Side-chain swaps in an antibody Fv against a DUF4031 protein

The target is a DUF4031 domain-containing protein from Alphaproteobacteria: MAVYVDQPLFPFGRMVMCHMWADSLDELHAMADRLGLKRAWFQCPPKASWEHYDVSKGVRAKALAFGAIETDRYGAVYFVAQREGRTEVVERIDRVRQQAAEDALAEQLSQVEASP

The starting Fv, numbered sequentially along each chain, is: VH: EVQLVQSGAEVKKPGSSVKVSCKASGGPFNIYGISWVRQAPGQGLEWMGGIIPVDGTTNYAQKFQGRVTITADESTSTAYMELSSLRSEDTAVYYCARFDKLDNFFDSWGQGTLVTVSS VL: NFMLTQPHSVSESPGKTVTISCTRSSGSILKSYVYWYQQRPGSAPTTVIYRDDIRASGVPDRFSGSIDSSSNSASLTISGLKTEDEADYYCQSYDGSSKYTVFGGGTKLTVL

Co-folded model of the target and the binder:
């Protein structure tokens, strides 16, 4: 039962935005209300392919302060793939995330090994 | 940001086939869609079809059904489009593009591959 | 599935305003987002308008998108025309029922 935000990487006019979504619409809209977002800004089918809000860096920071969970750049795709039953997409992202974690650990250990 | 780099220009005879490659780097390739869009000289953009590389799911425009095959090789981060039974009307620039299924648009384009069909 | 119809060409003088229409043949224009791409000769398309009316990163304020539900159309408006705006412009939507990507026929903008 959570609200999520991803990284502010996609263009939106002169701003770079991120997505905000949740496990349920009630949780999503409750967070949106707390952030002062208008319901008219809600993105959903059929016009959008999934249920979310687009949020600025500043709104994202407030969402995190209110308990939203930060995800990597795969978060939105992972959420939608799980909902649609696309198990191969989910498993591929799990492997990509695992490889990134292993690479980060290897890089950290390399820096420790080089230190006095 | 993903970058899409396509194979070089080709000259083909009518009745033959062409296979154009699209190699992705710098971002996720296999969990989004890769689509192929062509543009005949002086003409507009024409969607041919696409693939989701991780599970091989394809969707083809009816005009190309039976002549086009779109595939992907995850180990090389490369998608392919093969068009068979070539005609002079198939002379075009062929683009690969990443289809953002979340927003239903193309967020990255390859540089294009000119395919010329002449006798 | 539906078609998107654009004028073949438009022209206007520097400093003036041009509007490029994109009319949907069946079903409501409101059912899908409309995207606009700019294409210069020899180059791949680039996005200029995102989700009906949002400018892509780096696109000047003089570019704007709009939707007119009464005419079942989208429009790209370019004010303060510059010679660098001379390009082909395409609208695009997605047909969720057929799972087809639909492009408009394209519009050549000439700045004279």
């Amino acid at each position: 039962m959570a609200v999520y935000v991803d990284q502010p990487l996609f263009p939106f006019g002169r701003m770079v935005m991120c997505h905000m979504w949740a496990d349920s619409l009630d949780e999503l809209h409750a967070m949106a209300d707390r952030l002062g977002l208008k319901r008219a800004w809600f993105q959903c089918p059929p016009k959008a392919s999934w249920e979310h809000y687009d949020v600025s860096k500043g709104v994202r920071a407030k969402a995190l302060a209110f308990g939203a969970i930060e995800t990597d750049r795969y978060g939105a795709v992972y959420f939608v793939a799980q909902r649609e039953g696309r198990t191969e997409v989910v498993e591929r992202i799990d492997r990509v995330r695992q490889q990134a974690a292993e690479d980060a650990l290897a890089e950290q250990l390399s820096q420790v090994e080089a230190s006095p | 940001e993903v970058q899409l780099v396509q194979s070089g220009a080709e000259v083909k005879k009518p009745g033959s086939s062409v296979k154009v490659s699209c190699k992705a780097s710098g971002g996720p390739f296999n969990i989004y869609g890769i689509s192929w869009v062509r543009q005949a000289p002086g003409q507009g953009l024409e969607w041919m079809g696409g693939i989701i590389p991780v599970d091989g799911t394809t969707n083809y425009a009816q005009k190309f059904q039976g002549r086009v095959t779109i595939t992907a090789d995850e180990s090389t981060s490369t998608a392919y489009m093969e068009l068979s039974s070539l005609r002079s009307e198939d002379t075009a620039v062929y683009y690969c593009a990443r289809f953002d299924k979340l927003d239903n648009f193309f967020d990255s384009w390859g540089q294009g591959t000119l395919v010329t069909v002449s006798s | 599935n539906f078609m998107l119809t654009q004028p073949h060409s438009v022209s206007e003088s520097p400093g003036k305003t041009v509007t490029i229409s994109c009319t949907r043949s069946s079903g409501s224009i409101l059912k899908s987002y409309v995207y606009w791409y700019q294409q210069r000769p020899g180059s791949a398309p680039t996005t200029v308008i995102y989700r009906d009316d949002i400018r892509a990163s780096g696109v000047p304020d003089r570019f704007s998108g709009s939707i007119d539900s009464s005419s079942n159309s989208a429009s790209l408006t370019i004010s303060g025309l510059k010679t660098e705006d001379e390009a082909d412009y395409y609208c695009q939507s997605y047909d969720g029922s057929s799972k087809y990507t639909v492009f408009g026929g394209g519009t050549k903008l000439t700045v004279l």

All structures and outcomes here are computed predictions, and none has been measured.

1. Light Y33M, in CDR-L1, ranks far worse than the starting design, which remains the baseline. Light Tyr33 hydrogen bonds to target Gln43 and packs against target Lys47 and Ala48, whereas the variant cannot be placed with confidence. Methionine has neither the hydroxyl nor the flat ring, and this target loop may favor both.

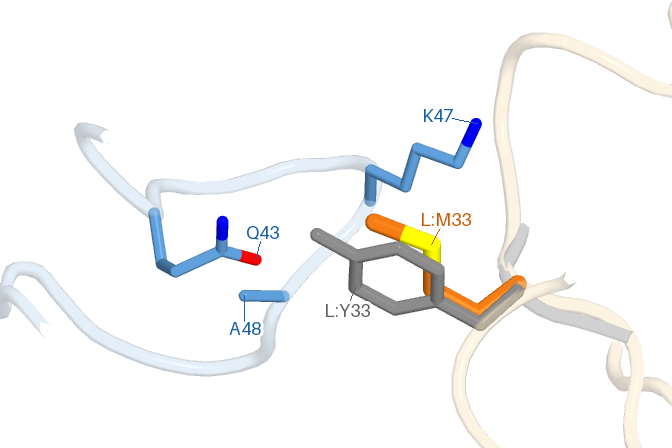
Light Y33M laid onto the earlier pose near target Gln43, Lys47 and Ala48, with the old side chain gray, the new one orange and target residues blue. Throughout, dashed lines are the polar contacts of just the one model drawn; the description keeps to bonds found in a majority of the models.

2. Light Y50W/D52G gives a far poorer predicted binder and is discarded. In the baseline, light Tyr50 of the framework grazes target Pro11, and light Asp52 of CDR-L2 forms a salt bridge with target Lys47. No reliable pose emerges for the variant. Added bulk, lost charge or a looser backbone could each be responsible.

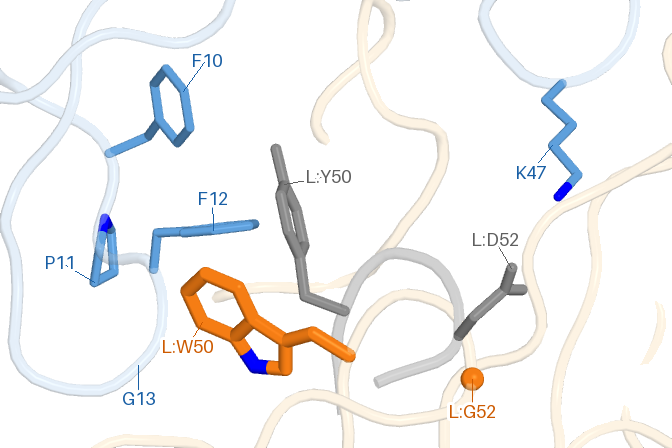
Light Y50W/D52G with target Phe10 to Gly13 and Lys47.

3. Light S32D, in CDR-L1, is expected to reduce affinity and is dropped. Light Ser32 only brushes target Lys47. An acid might seem a natural partner for that lysine, but the variant's placement is uncertain, and the contacts do not explain the loss.

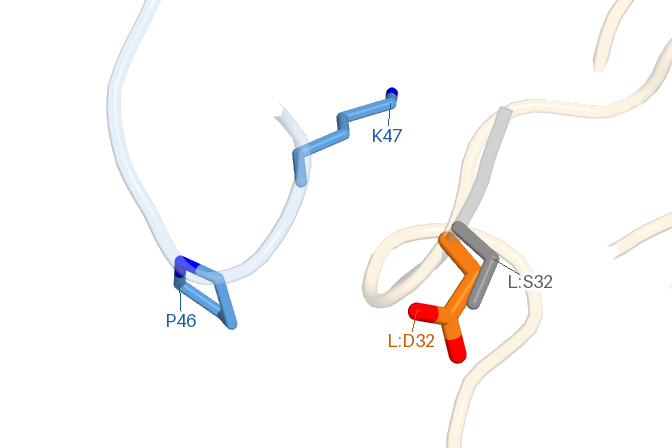
Light S32D beside target Pro46 and Lys47.

4. Heavy I31L/V54I ranks better and becomes the baseline. In CDR-H1, heavy Ile31 lay against target Tyr74 and Ile93; leucine meets target Arg73, Tyr74 and Val77. In CDR-H2, heavy Val54 touched target Val89 and Arg92; isoleucine rests on target Arg92 and Ile93, with a backbone hydrogen bond to the arginine. Elsewhere, heavy Pro28, Asn30 and Tyr32 lose packing, while heavy Asn30 and Asp55 gain hydrogen bonds to target Tyr74 and Arg86, respectively, and light Arg51 reaches target Phe12. The pair probably fits this helical surface better, though the trial cannot credit either swap alone.

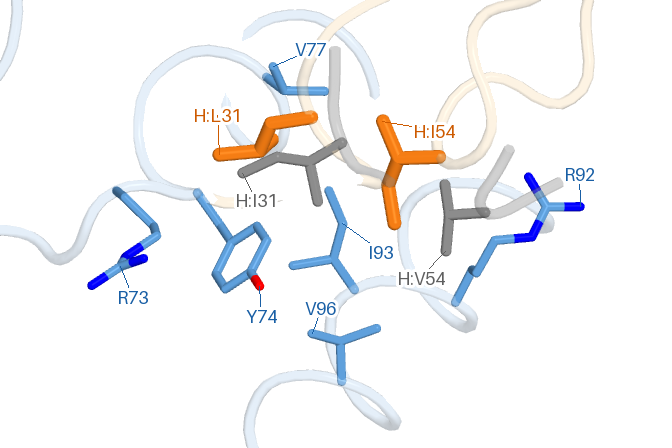
Heavy I31L/V54I, with the old binder laid onto the new pose, near target Arg73, Tyr74, Val77, Arg92 and Ile93.

5. With heavy I54Y, the design ranks far worse, so isoleucine stays. Tyrosine contacts target Val77 and Val89, giving up the packing on target Arg92 and Ile93 along with the backbone hydrogen bond. The ring seems too large for the place that a branched aliphatic side chain occupies.

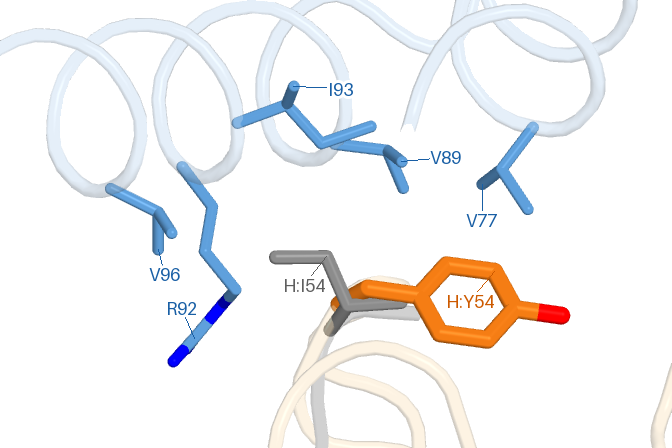
Heavy I54Y among target Val77, Val89, Arg92 and Ile93.

6. Heavy D55L, in CDR-H2, leaves the ranking about unchanged and is not adopted. Leucine keeps the backbone hydrogen bond to target Arg86 but trades the salt bridge with that residue for packing on target Val89. Either the charge pair contributes little or the hydrophobic contact makes up for it.

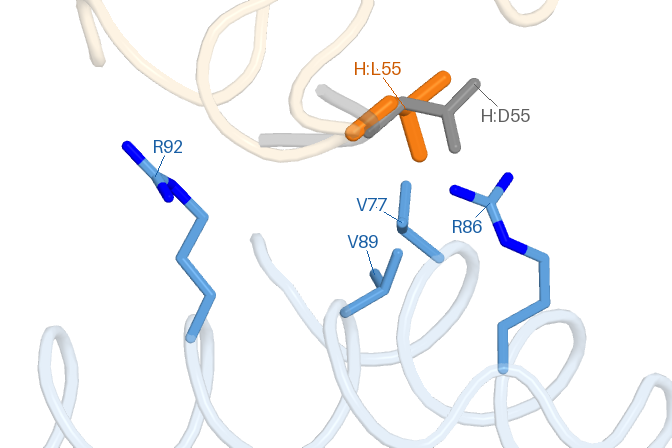
Heavy D55L with target Arg86, Val89 and Arg92.

7. Heavy L31I, a return to the starting residue, ranks about the same, and the baseline keeps leucine. Isoleucine still meets target Arg73 and Tyr74, although it misses target Val77. Since undoing this swap makes so little difference, heavy V54I probably supplies most of the gain in trial 4.

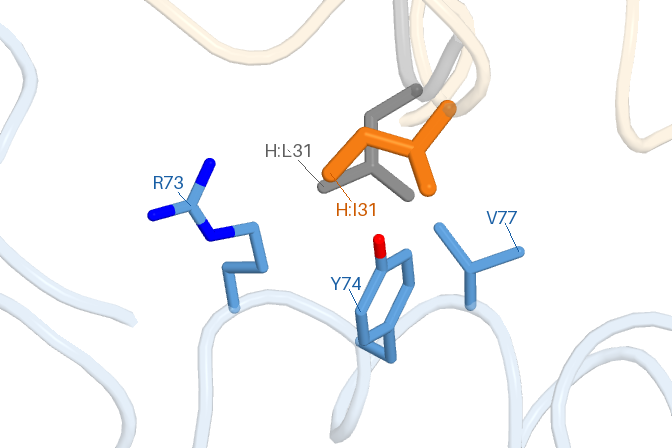
Heavy L31I beside target Arg73, Tyr74 and Val77.

8. Light D52N is a poorer predicted binder, and aspartate is retained. The salt bridge with target Lys47 dwindles to a glancing contact. Asparagine is nearly the same size but neutral, which points to charge as the useful property. The same loss may account for part of the result in trial 2.

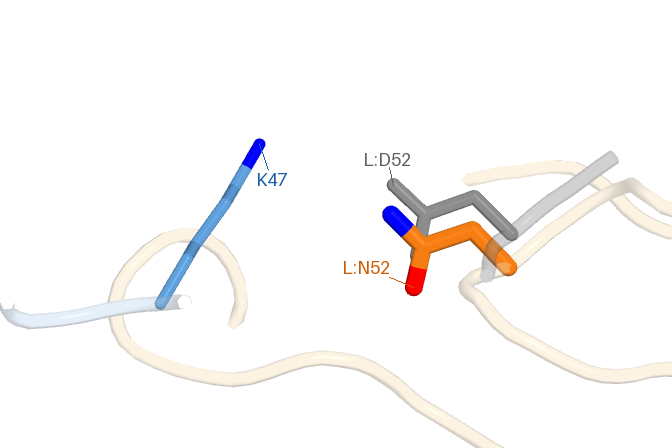
Light D52N next to target Lys47.

9. Light R51S, in CDR-L2, ranks worse and is set aside. In the baseline, light Arg51 forms a salt bridge with target Asp54, lies against target Phe12 and Gln43, and hydrogen bonds to the glutamine. Serine keeps only a faint contact with target Gln43, apparently lacking both the reach and the charge for this site.

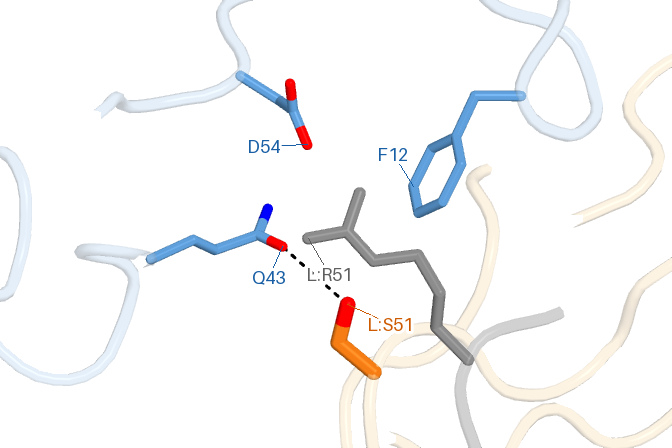
Light R51S with target Phe12, Gln43 and Asp54.

10. Predicted affinity hardly moves with light S57R, which is not carried forward. Serine and arginine alike merely skim target Gly13. This CDR-L2 position appears to lie at the rim of the interface, where the longer, charged side chain finds no partner.

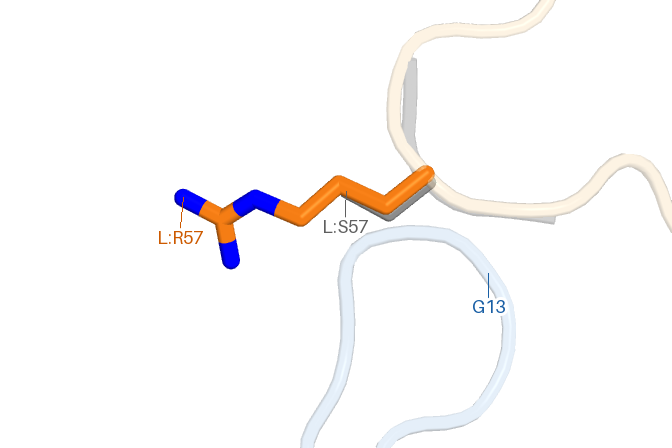
Light S57R near target Gly13.

11. Heavy D103F, in CDR-H3, is expected to reduce affinity, so the baseline stands. Heavy Asp103 sits close to the like charge of target Asp54. Phenylalanine removes that pairing and packs against target His19, Trp50 and His52, while heavy Leu102 gains contact with target Ala76. However, heavy Asp55 loses its backbone hydrogen bond to target Arg86, and light Arg51 leaves target Phe12. The local gains may come at the price of a poorer fit elsewhere.

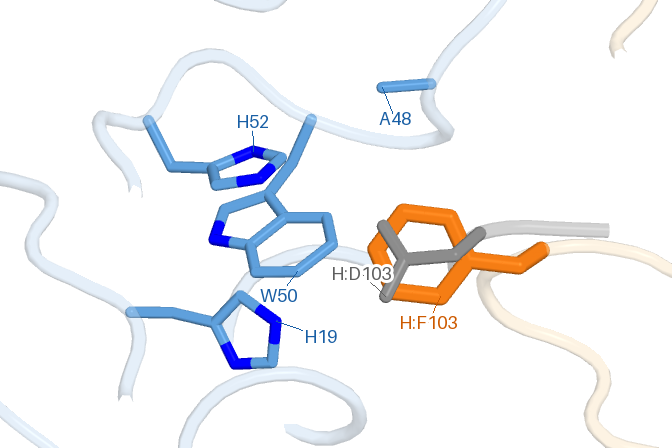
Heavy D103F among target His19, Ala48, Trp50 and His52.

12. Heavy D103N/light Y33W ranks far worse, and neither swap is kept. The first neutralizes the acid near target Asp54; the second replaces the tyrosine that hydrogen bonds to target Gln43 and rests on target Lys47. The variant has no dependable pose. Losing the tyrosine is a plausible cause given trial 1, but the two effects cannot be separated.

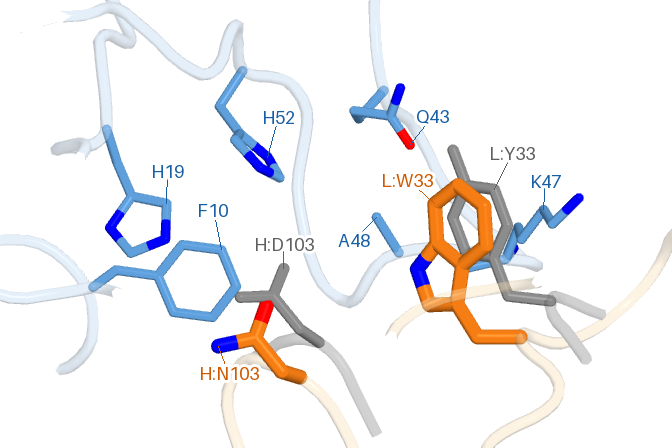
Heavy D103N/light Y33W with target His19, Gln43, Lys47 and His52.

13. Heavy N30D/light A56P ranks about level with the baseline and is not adopted. In CDR-H1, aspartate preserves the asparagine's hydrogen bond to target Tyr74 and adds packing against it. In CDR-L2, proline gives up the alanine's marginal contact with target Gly13. Both changes look minor, although opposing effects could cancel.

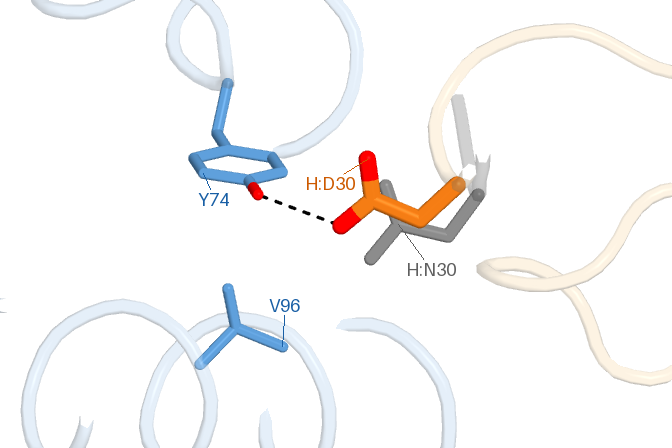
Heavy N30D beside target Tyr74 and Val96.

14. Heavy I54Q yields a far poorer predicted binder and is rejected. Isoleucine sits against target Arg92 and Ile93, whereas the glutamine variant finds no convincing placement. A polar amide presumably suits this patch badly. Together with the valine and tyrosine results, this suggests that both aliphatic character and size matter here.

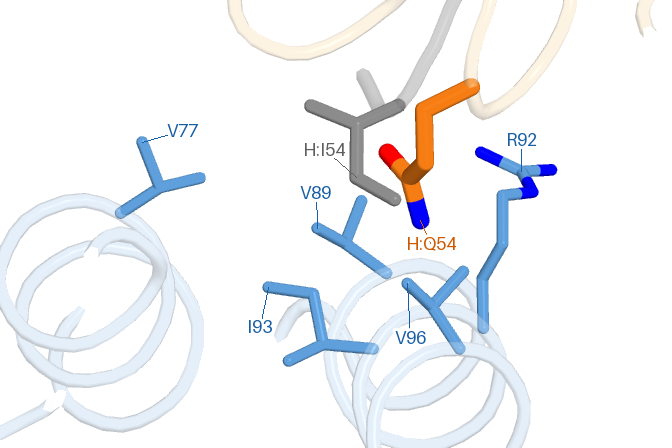
Heavy I54Q laid onto the earlier pose near target Val89, Arg92, Ile93 and Val96.

15. Light L30V, in CDR-L1, makes no clear difference to the ranking, and leucine stays. Either side chain only grazes target Lys47, so shortening it probably removes little of value.

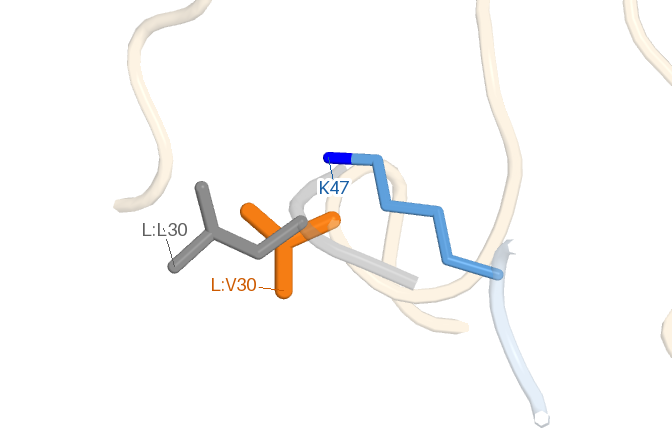
Light L30V near target Lys47.

16. Light Y33L ranks worse, leaving tyrosine in place. Leucine packs against target Lys47 and Ala48 but cannot make the hydrogen bond to target Gln43, and light Arg51 loses its contact with target Phe12. As with methionine, hydrophobic bulk alone seems an inadequate substitute for the phenol.

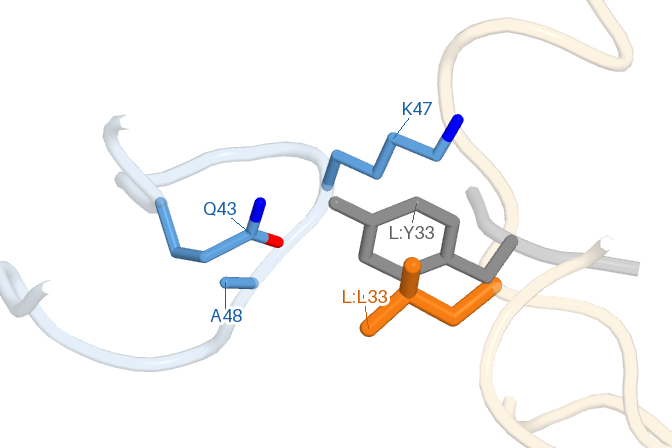
Light Y33L with target Gln43, Lys47 and Ala48.

17. Heavy L102F, in CDR-H3, is expected to enhance affinity and joins the baseline. Leucine made a backbone hydrogen bond to target Ser49 and touched target Trp50. Phenylalanine gives up that bond but nestles among target His19, Trp50, Ala76, Val77 and Val80. Heavy Asn30 also gains packing on target Tyr74, as does heavy Ile54 on target Val96. The ring appears to fill a largely hydrophobic pocket that leucine only partly reaches.

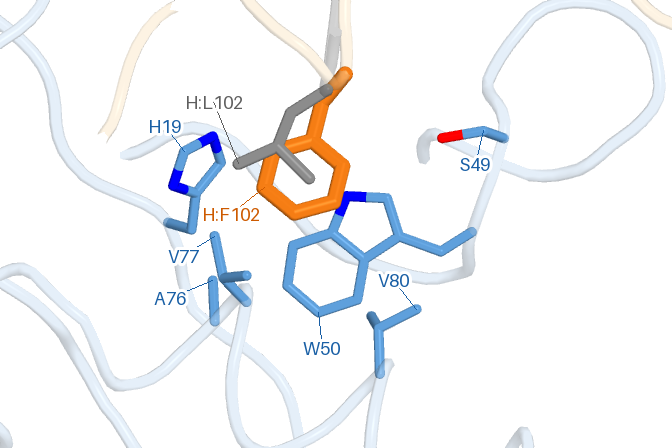
Heavy L102F among target His19, Ser49, Trp50, Ala76, Val77 and Val80.

The best design overall carries heavy I31L/V54I/L102F and an unchanged light chain. It ranks far better than the start, and its interface is predicted with moderate confidence.

Its sequence is: VH: EVQLVQSGAEVKKPGSSVKVSCKASGGPFNLYGISWVRQAPGQGLEWMGGIIPIDGTTNYAQKFQGRVTITADESTSTAYMELSSLRSEDTAVYYCARFDKFDNFFDSWGQGTLVTVSS VL: NFMLTQPHSVSESPGKTVTISCTRSSGSILKSYVYWYQQRPGSAPTTVIYRDDIRASGVPDRFSGSIDSSSNSASLTISGLKTEDEADYYCQSYDGSSKYTVFGGGTKLTVL

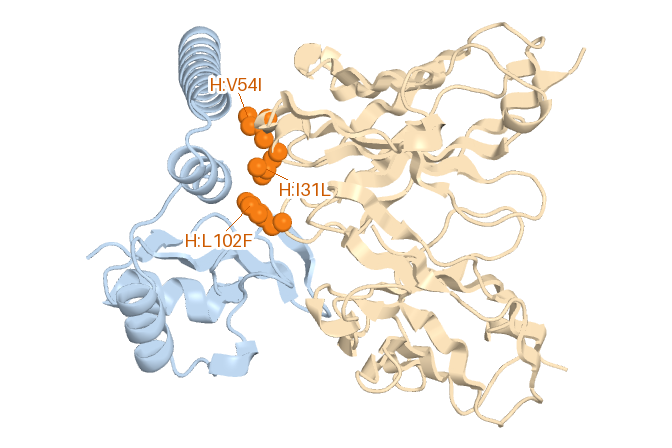
The whole final complex, with the target pale blue, the binder pale orange and side chains that differ from the start as orange spheres.

Against this target, the predictions favor well-fitted hydrophobic side chains on the heavy chain. Heavy position 102 does better with phenylalanine than leucine, reaching from target Trp50 to the helix bearing target Val77 and Val80. Heavy position 54 favors isoleucine, which in the final model lies against target Tyr74, Arg92, Ile93 and Val96. Nearby, heavy position 31 accepts leucine or isoleucine, and heavy position 55 aspartate or leucine.

On the light chain, the predictions favor specific polar partners: light Tyr33 for target Gln43, a long, positive light Arg51 for target Asp54 and Phe12, and a negative light Asp52 for target Lys47. The peripheral light positions 30 and 57 are indifferent to the swaps tried. The changes to avoid are removing any of those polar partners, placing tyrosine or glutamine at heavy position 54, adding aspartate at light position 32, and putting phenylalanine at heavy position 103, where extra local packing still gives a poorer predicted binder.